Target, a TFIIS-type domain-containing protein from Geobacteraceae: MKVTEKQLKARCSELNLGPLKDTAFGLKIERTSRGYTCSLVYRDSTPPEILIADASAAEADACISGVATTSTVYKAIQGTIKPEFVPQEVFVKQHGERCPKCGSRDINPGHITSAKGELIQWHACGRCATTWHSLYRLTGYELPVALGDGAAP

Starting design, a 93-residue minibinder: HRELVRLFIEAFKSSSPPDNPRLQLANIAYLLEYIADYQPPEEAERAAREAIRRLRAEGRITFSEEDAEREYRALRRYARRRRDRDRDRDRDR

Co-folded model of the target and the binder:
């Protein structure tokens, strides 16, 4: 049952090179005078998120095992978890700036067609490859030149 | 939504001892952060609340609702940072 700091760091490294390799974070174990701290560390400059602090070696080992098990369970059923497309009103509130499936702002606008007072524009998500049409409705007009002192009602 | 609740329950039961609330919370925190990379954070929070309700009814949870609310706040912080990162990346294009 006794686990060494070296063993904890080795297990942490295995997770970081395996299941966590393609995530936005990695797992870090630190020994302090109060015990072990297990944290998620991010690949950008986001501050670390502490999972457990002041833990015994056994508790730190259990935390690492929990991360490994959770990652395995998620991958085993990931194919059955299908995010639904966001509701139309959510997409509109976001001004069509996010993929309606995955929420990414990495979207590529494409061809525009026009019919019956609507514009239809193709989009593709650069993250998940989903495609969709954004719909734009005609709401009115305005004059492009400064005739405005008497032109508008 | 139902499948995400199943994920939380299966992951929690596989990883969390019924007698250690600190490990239970650590596993919930990790699960929320991990799923938020692949699912909308609002969906992750809703699924977690339902999963926690069911697990508490089964006697599998010993942490308080106050502890759970703290983790939901952490998820919202992560989601905000992710939105800011995505905005910054789009600006660089």
């Amino acid at each position: 049952m006794k686990v060494t700091e070296k063993q904890l760091k080795a297990r942490c490294s295995e997770l970081n090179l395996g299941p966590l390799k393609d995530t936005a974070f990695g797992l870090k174990i630190e020994r302090t005078s109060r015990g072990y701290t297990c944290s998620l560390v991010y690949r950008d400059s986001t501050p670390p998120e502490i999972l457990i602090a002041d833990a015994s070696a056994a508790e730190a080992d259990a935390c690492i095992s929990g991360v490994a098990t959770t990652s395995t369970v998620y991958k085993a059923i990931q194919g059955t978890i299908k995010p639904e497309f966001v509701p139309q009103e959510v997409f509109v509130k976001q001004h069509g700036e996010r993929c309606p499936k995955c929420g990414s702002r990495d979207i590529n606008p494409g061809h525009i067609t026009s019919a019956k007072g609507e514009l239809i524009q193709w989009h593709a998500c650069g993250r998940c490859a989903t495609t969709w049409h954004s719909l734009y409705r005609l709401t009115g007009y305005e004059l492009p030149v400064a005739l405005g002192d008497g032109a508008a009602p | 939504h139902r499948e995400l609740v199943r994920l939380f329950i299966e992951a929690f039961k596989s990883s969390s001892p019924p007698d250690n609330p600190r490990l239970q919370l650590a596993n919930i925190a990790y699960l929320l952060e991990y799923i938020a990379d692949y699912q909308p954070p609002e969906e992750a929070e809703r699924a977690a609340r339902e999963a926690i309700r069911r697990l508490r009814a089964e006697g599998r949870i010993t942490f308080s609702e106050e502890d759970a609310e703290r983790e939901y706040r952490a998820l919202r912080r992560y989601a905000r940072r992710r939105r800011d990162r995505d905005r910054d990346r789009d600006r660089d294009r």

The site centres on a helical stretch of the target, from E59 to T80, and neighbouring strands bearing F25, L40, Y42 and L51. Binder helix 1 lies against the helical stretch, helix 2 spans both it and the strands, and helix 4 reaches the target loop around D44. All structures and changes in binding here come from computation, not experiment.

## R89K

This mutant is predicted to bind about as well as the starting design, which remains the parent sequence, the one on which new swaps are made. In binder helix 4, R89 sits near the like charge of target R127, whereas lysine only grazes target R105. Neither offers an evident favorable contact.

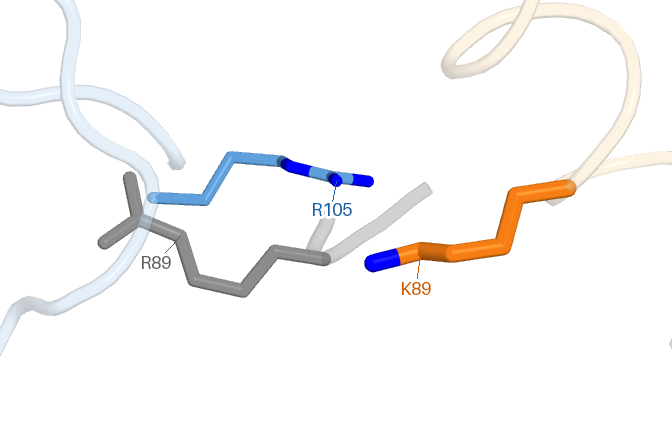
R89K near target R105, with the old binder overlaid on the new pose, the old side chain gray, the new one orange and the target residue blue. Each close-up shows one of several predicted models, with close polar atoms joined by dashes; the text counts only contacts that most of the models share.

## S15A

S15A leaves predicted binding essentially unchanged and is not kept. Serine and alanine at this helix 1 position both rest against target G66 and T69, suggesting that the hydroxyl adds little.

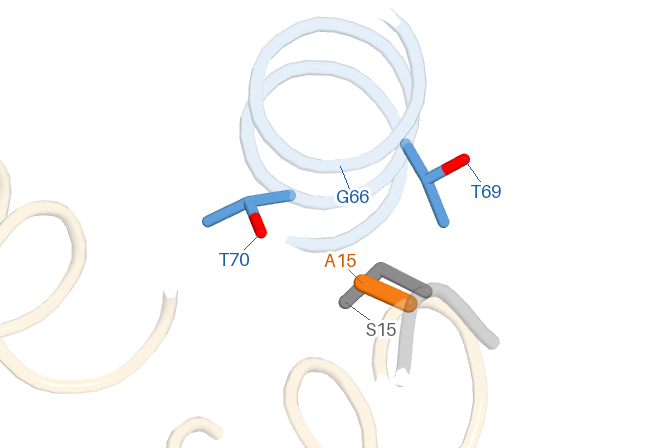
S15A beside target G66, T69 and T70.

## R89S

With R89S, the design is predicted to bind much as before, so the parent sequence stands. Serine removes the positive charge near target R127 and makes no lasting contact of its own. Three side chains now perform alike here, so the position appears peripheral.

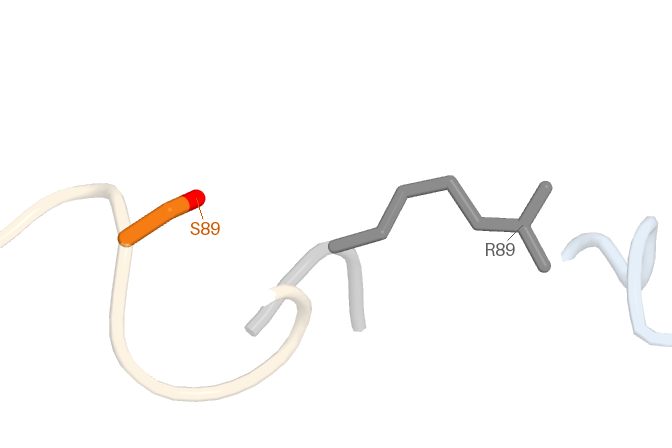
R89S, with the old binder overlaid on the new pose and no target residue near enough to draw.

## R22K+Y38W

The pair is predicted to bind on a par with the parent sequence and is set aside. In helix 2, lysine retains arginine's contact with target I52, backbone hydrogen bond to A53 and salt bridge to E59, and adds a bond to the target's D54 backbone. Tryptophan stays against target Y74 and also hydrogen-bonds to it. The extra bonds bring no apparent net benefit.

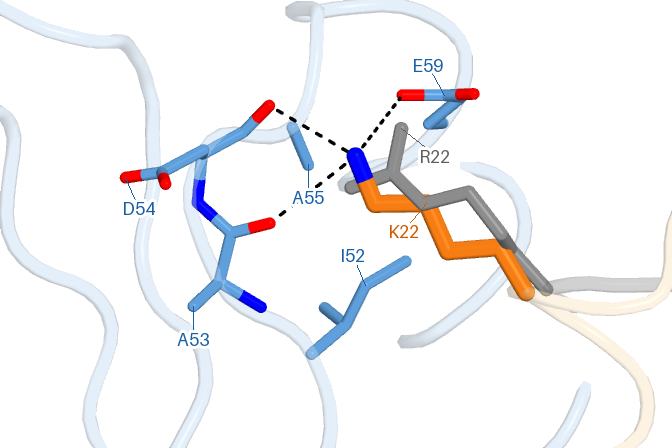
R22K among target I52, A53, D54 and E59.

## Y38W+Y78F

This mutant is predicted to bind worse and is dropped. In the parent sequence, Y38 meets target Y74, and Y78 in helix 4 meets target Y42. The mutant cannot be placed reliably on the target, so contacts do not explain the loss. The earlier tolerance of Y38W casts suspicion on Y78F, but neither swap is tested alone.

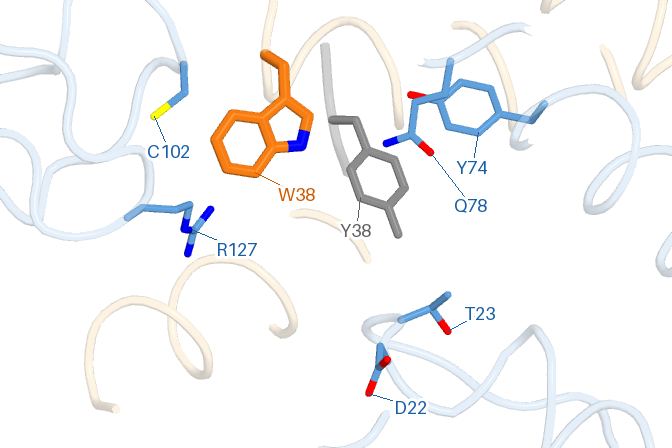
Y38W near target T23, Y74 and Q78, with the mutant overlaid on the earlier design's pose.

## E33R

E33R is predicted to bind better and becomes the parent sequence. The helix 2 glutamate touches target L40 and hydrogen-bonds to Y42, but lies close to the target's negatively charged E49. Arginine keeps the L40 contact, gives up the hydrogen bond and forms a salt bridge with E49. Turning a repulsion into an attraction is the likely source of the gain.

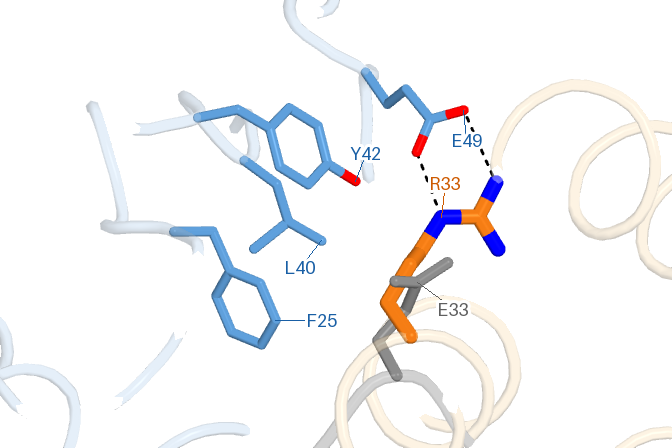
E33R beside target F25, L40, Y42 and E49.

## L7A+Y30F

Together these swaps improve predicted binding, and both are carried forward. In helix 1, the smaller alanine still touches target Y74 and I77. In helix 2, F30 loses tyrosine's hydrogen bond to target S71 but stays among target L20, F25, L40, V67 and T70, and adds L51. Binder Y34 also gains contact with target L20.

Burying a hydroxyl costs its interactions with water, so this mostly nonpolar pocket may prefer a plain ring. The share belonging to each swap is unknown.

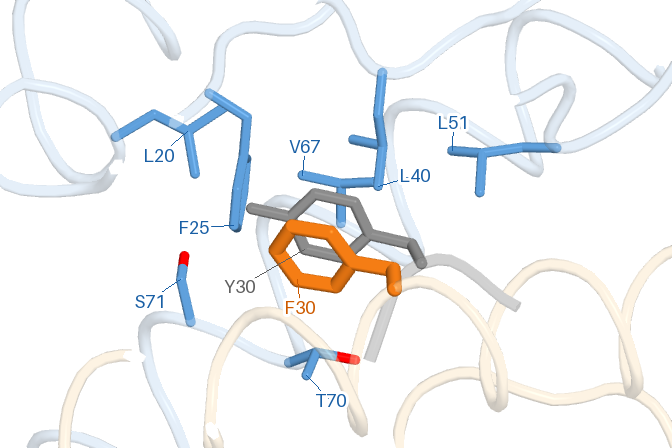
Y30F surrounded by target L20, F25, L40, L51, V67, T70 and S71.

## Y34F

Predicted binding holds level with Y34F, which is not adopted. Either ring at this helix 2 position lies against target L20, T23, F25, S71 and Y74, and phenylalanine also reaches K75. The ring seems to do the work, with the hydroxyl optional.

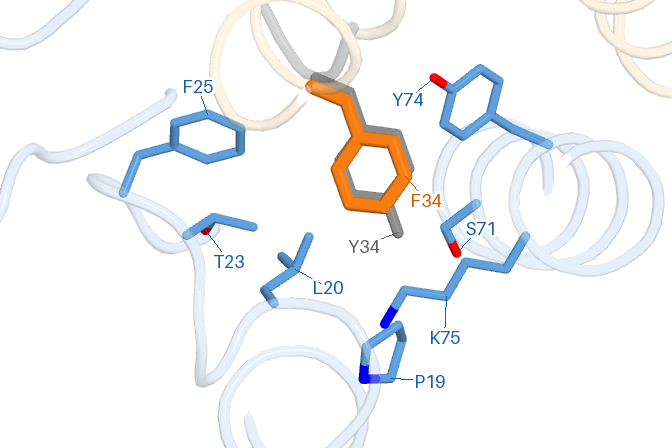
Y34F among target L20, T23, F25, S71, Y74 and K75.

## S14R+D37Q

This mutant is predicted to bind far better and takes over as the parent sequence. Where S14 in helix 1 only brushes target T69 and V73, arginine settles against both. In helix 2, Q37 preserves aspartate's contact with target T23 and hydrogen bond to the A24 backbone, adds target F25 and loses a backbone bond to target R98. Binder E43 also comes against target E84.

Both longer side chains plausibly cover surface that the short ones cannot reach, though neither can be credited separately.

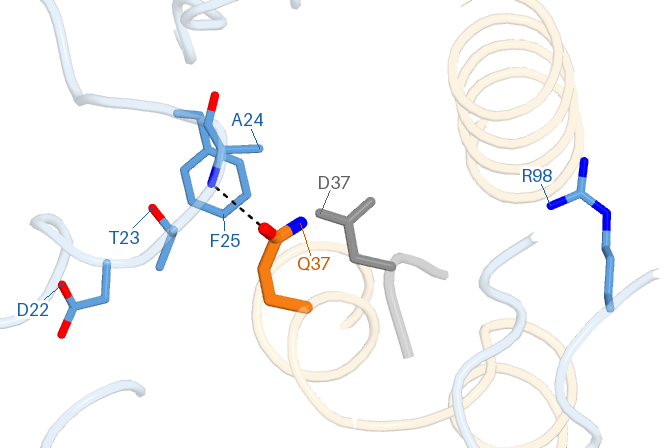
D37Q near target T23, A24, F25 and R98.

## A11I

The A11I mutant is predicted to bind neither better nor worse, so alanine stays. Isoleucine in helix 1 meets the same target residues, T70 and V73. Elsewhere, binder F30 gains target L51 while binder E43 leaves target E84. The extra nonpolar bulk appears to fit without helping.

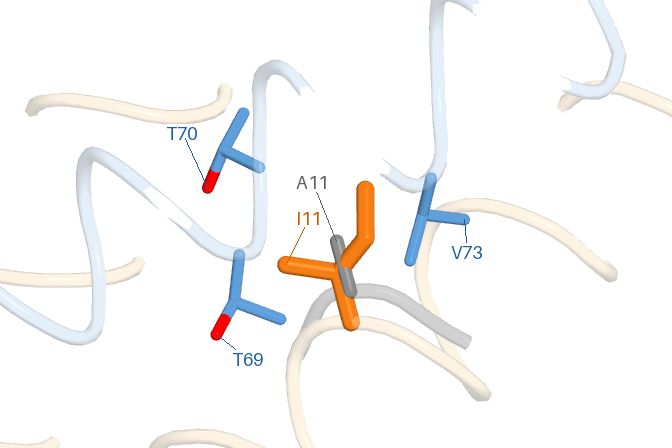
A11I beside target T69, T70 and V73.

## R14Y+R22Y

Predicted binding is worse with these two swaps, and neither is kept. Y14 holds on to target V73 but loses T69. Y22 has no consistent partner, forfeiting arginine's contact with target I52 and bond to the A53 backbone. Binder E10 also parts from target V73. Rigid rings may follow these surfaces less well than flexible side chains do.

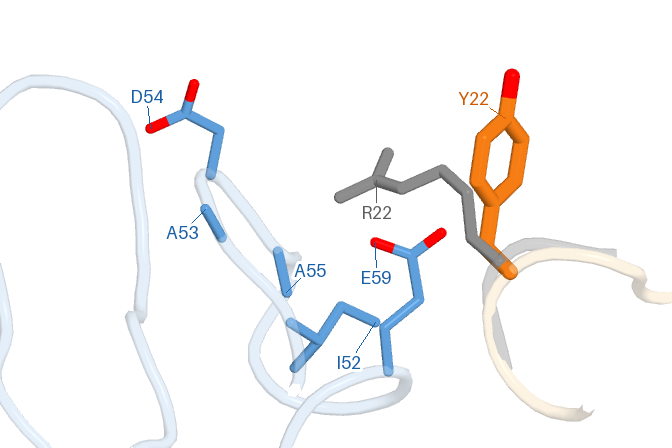
R22Y near target I52, A53, D54 and E59.

## Q37A+Y78F

This combination is predicted to bind far worse, leaving the parent sequence in place. Alanine still touches target T23 but loses F25 and the bond to the A24 backbone. F78 keeps target Y42 and adds T46. The lost contacts point toward Q37A, yet Y78F also appears in an earlier unfavorable pair and may contribute.

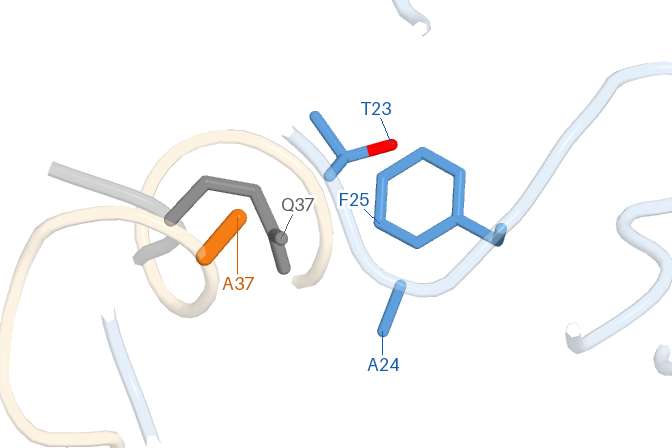
Q37A beside target T23, A24 and F25.

## A11R

A11R is predicted to bind far worse and is discarded. Alanine rests on target T70 and V73. Arginine instead presses against target G66 and T70, hydrogen-bonding to both, and the binder shifts on the target. Since isoleucine is tolerated, the trouble is probably arginine's length or charge where the helices lie close together, a cost the new bonds do not seem to repay.

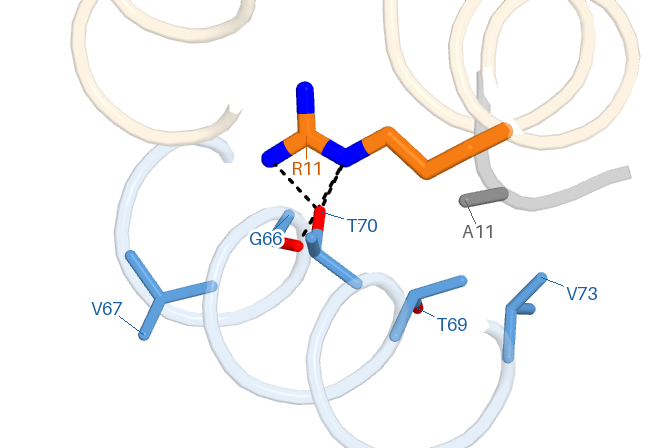
A11R among target G66, T70 and V73.

## L23Y+Q39L

These swaps make predicted binding far worse and are not retained. L23 in helix 2 nestles among target I52, A62 and C63, while tyrosine keeps only A62. In the loop after that helix, Q39L trades a hydrogen bond to target Y74 for contact with target P83. A poorly fitting ring, the missing bond or both could be responsible.

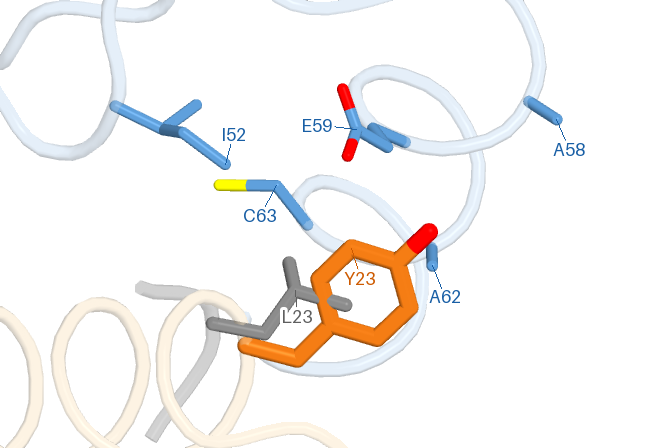
L23Y near target I52, A62 and C63.

## R14Y

On its own, R14Y is predicted to bind worse, so arginine remains. Tyrosine merely skims target T69 and V73, where arginine lies snugly. Binder E10 also loses target V73, and binder N20 loses its hydrogen bond to target E59. This swap is therefore unfavorable even without R22Y, whose separate effect remains unknown.

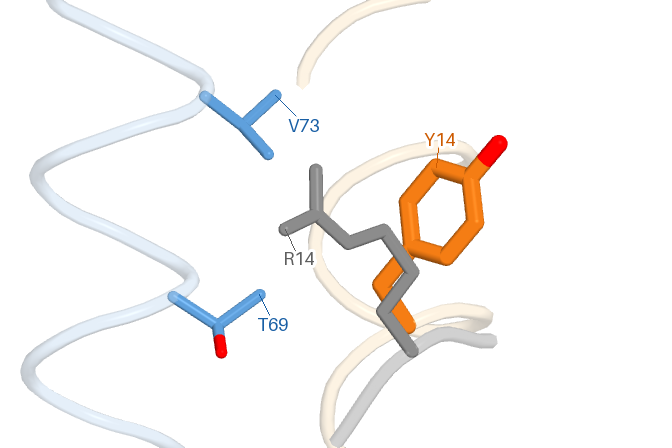
R14Y beside target T69 and V73.

## H1S

With H1S the design is predicted to bind better, and the swap joins the parent sequence. Histidine at the binder's N-terminus scarcely reaches target E84, whereas S1 hydrogen-bonds to it through its own backbone. Binder E3 gains target I81, though binder Y34 loses target F25. A smaller side chain may let the terminus approach more closely.

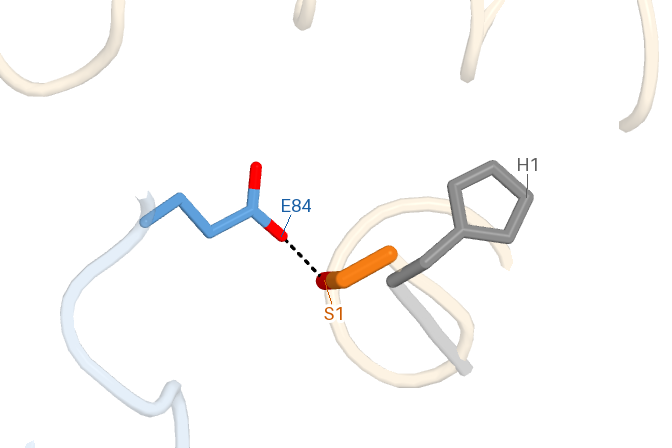
H1S next to target E84.

## Y34F on the updated parent sequence

Y34F is again predicted to bind about equally well, and tyrosine is retained. Both rings contact target L20, T23, S71 and Y74, with phenylalanine exchanging T70 for F25. Binder L4 loses target I81. The hydroxyl looks dispensable in this background too.

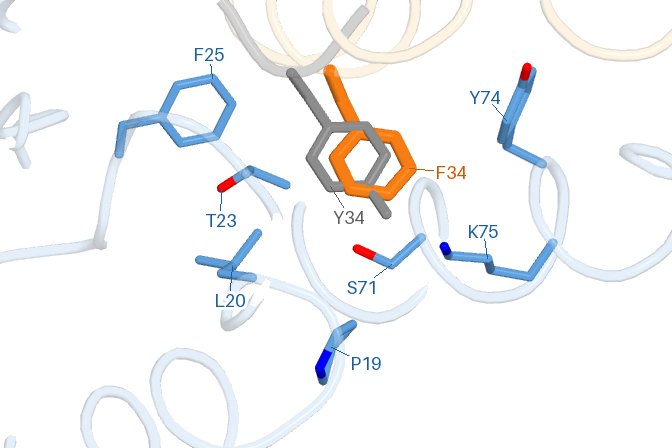
Y34F among target L20, T23, F25, S71 and Y74.

## R33A+Q37A

The double alanine mutant is predicted to bind worse and is not carried forward. A33 keeps target F25 but loses L40 and the E49 salt bridge. A37 gives up target T23, F25 and the A24 backbone bond, and binder S1 loses its bond to target E84. The result fits a need for reach and polar partners along helix 2, without separating the two positions.

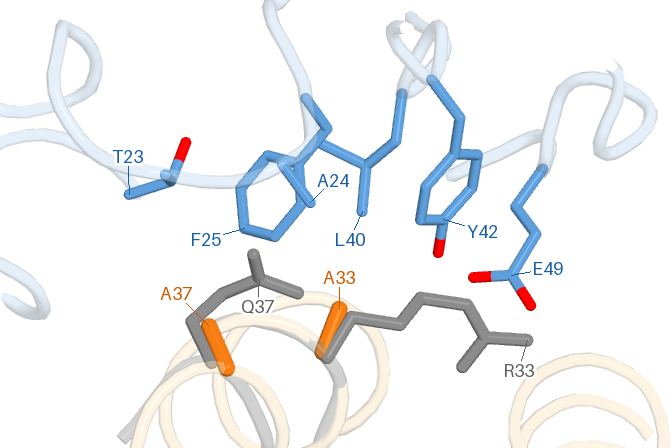
R33A+Q37A near target T23, A24, F25, L40 and E49.

## The resulting design

The best design overall carries H1S+L7A+S14R+Y30F+E33R+D37Q. It has a confidently modelled interface and is predicted to bind far better than the starting design.

Its sequence: SRELVRAFIEAFKRSSPPDNPRLQLANIAFLLRYIAQYQPPEEAERAAREAIRRLRAEGRITFSEEDAEREYRALRRYARRRRDRDRDRDRDR

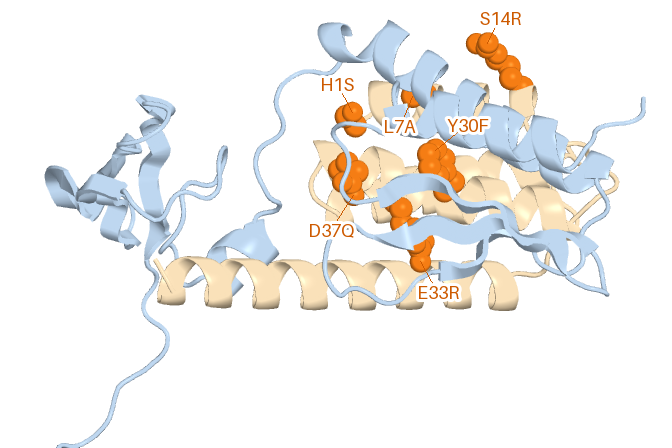
The final complex, with the target pale blue, the binder pale orange and side chains that differ from the start as orange spheres.

The predictions favor a nonpolar core on binder helix 2. Phenylalanine at 30 fills the pocket formed by target L20, F25, L40, V67 and T70, leucine at 23 covers target A62 and C63, and either tyrosine or phenylalanine serves at 34. Around that core they favor long, flexible polar side chains: arginine at 33 opposite target E49, glutamine at 37 reaching the target's A24 backbone, and arginine or probably lysine at 22. On helix 1 they favor arginine at 14 across target T69 and V73, with alanine sufficient at 7, 11 and 15. Serine is preferred to histidine at the N-terminus, while position 89 seems to matter little.

The clearest things to avoid for predicted binding are a negative charge at binder position 33, arginine at 11 and tyrosine at 14. R22Y, L23Y, R33A, Q37A, Q39L and Y78F also warrant caution, though the evidence against each comes only from paired swaps.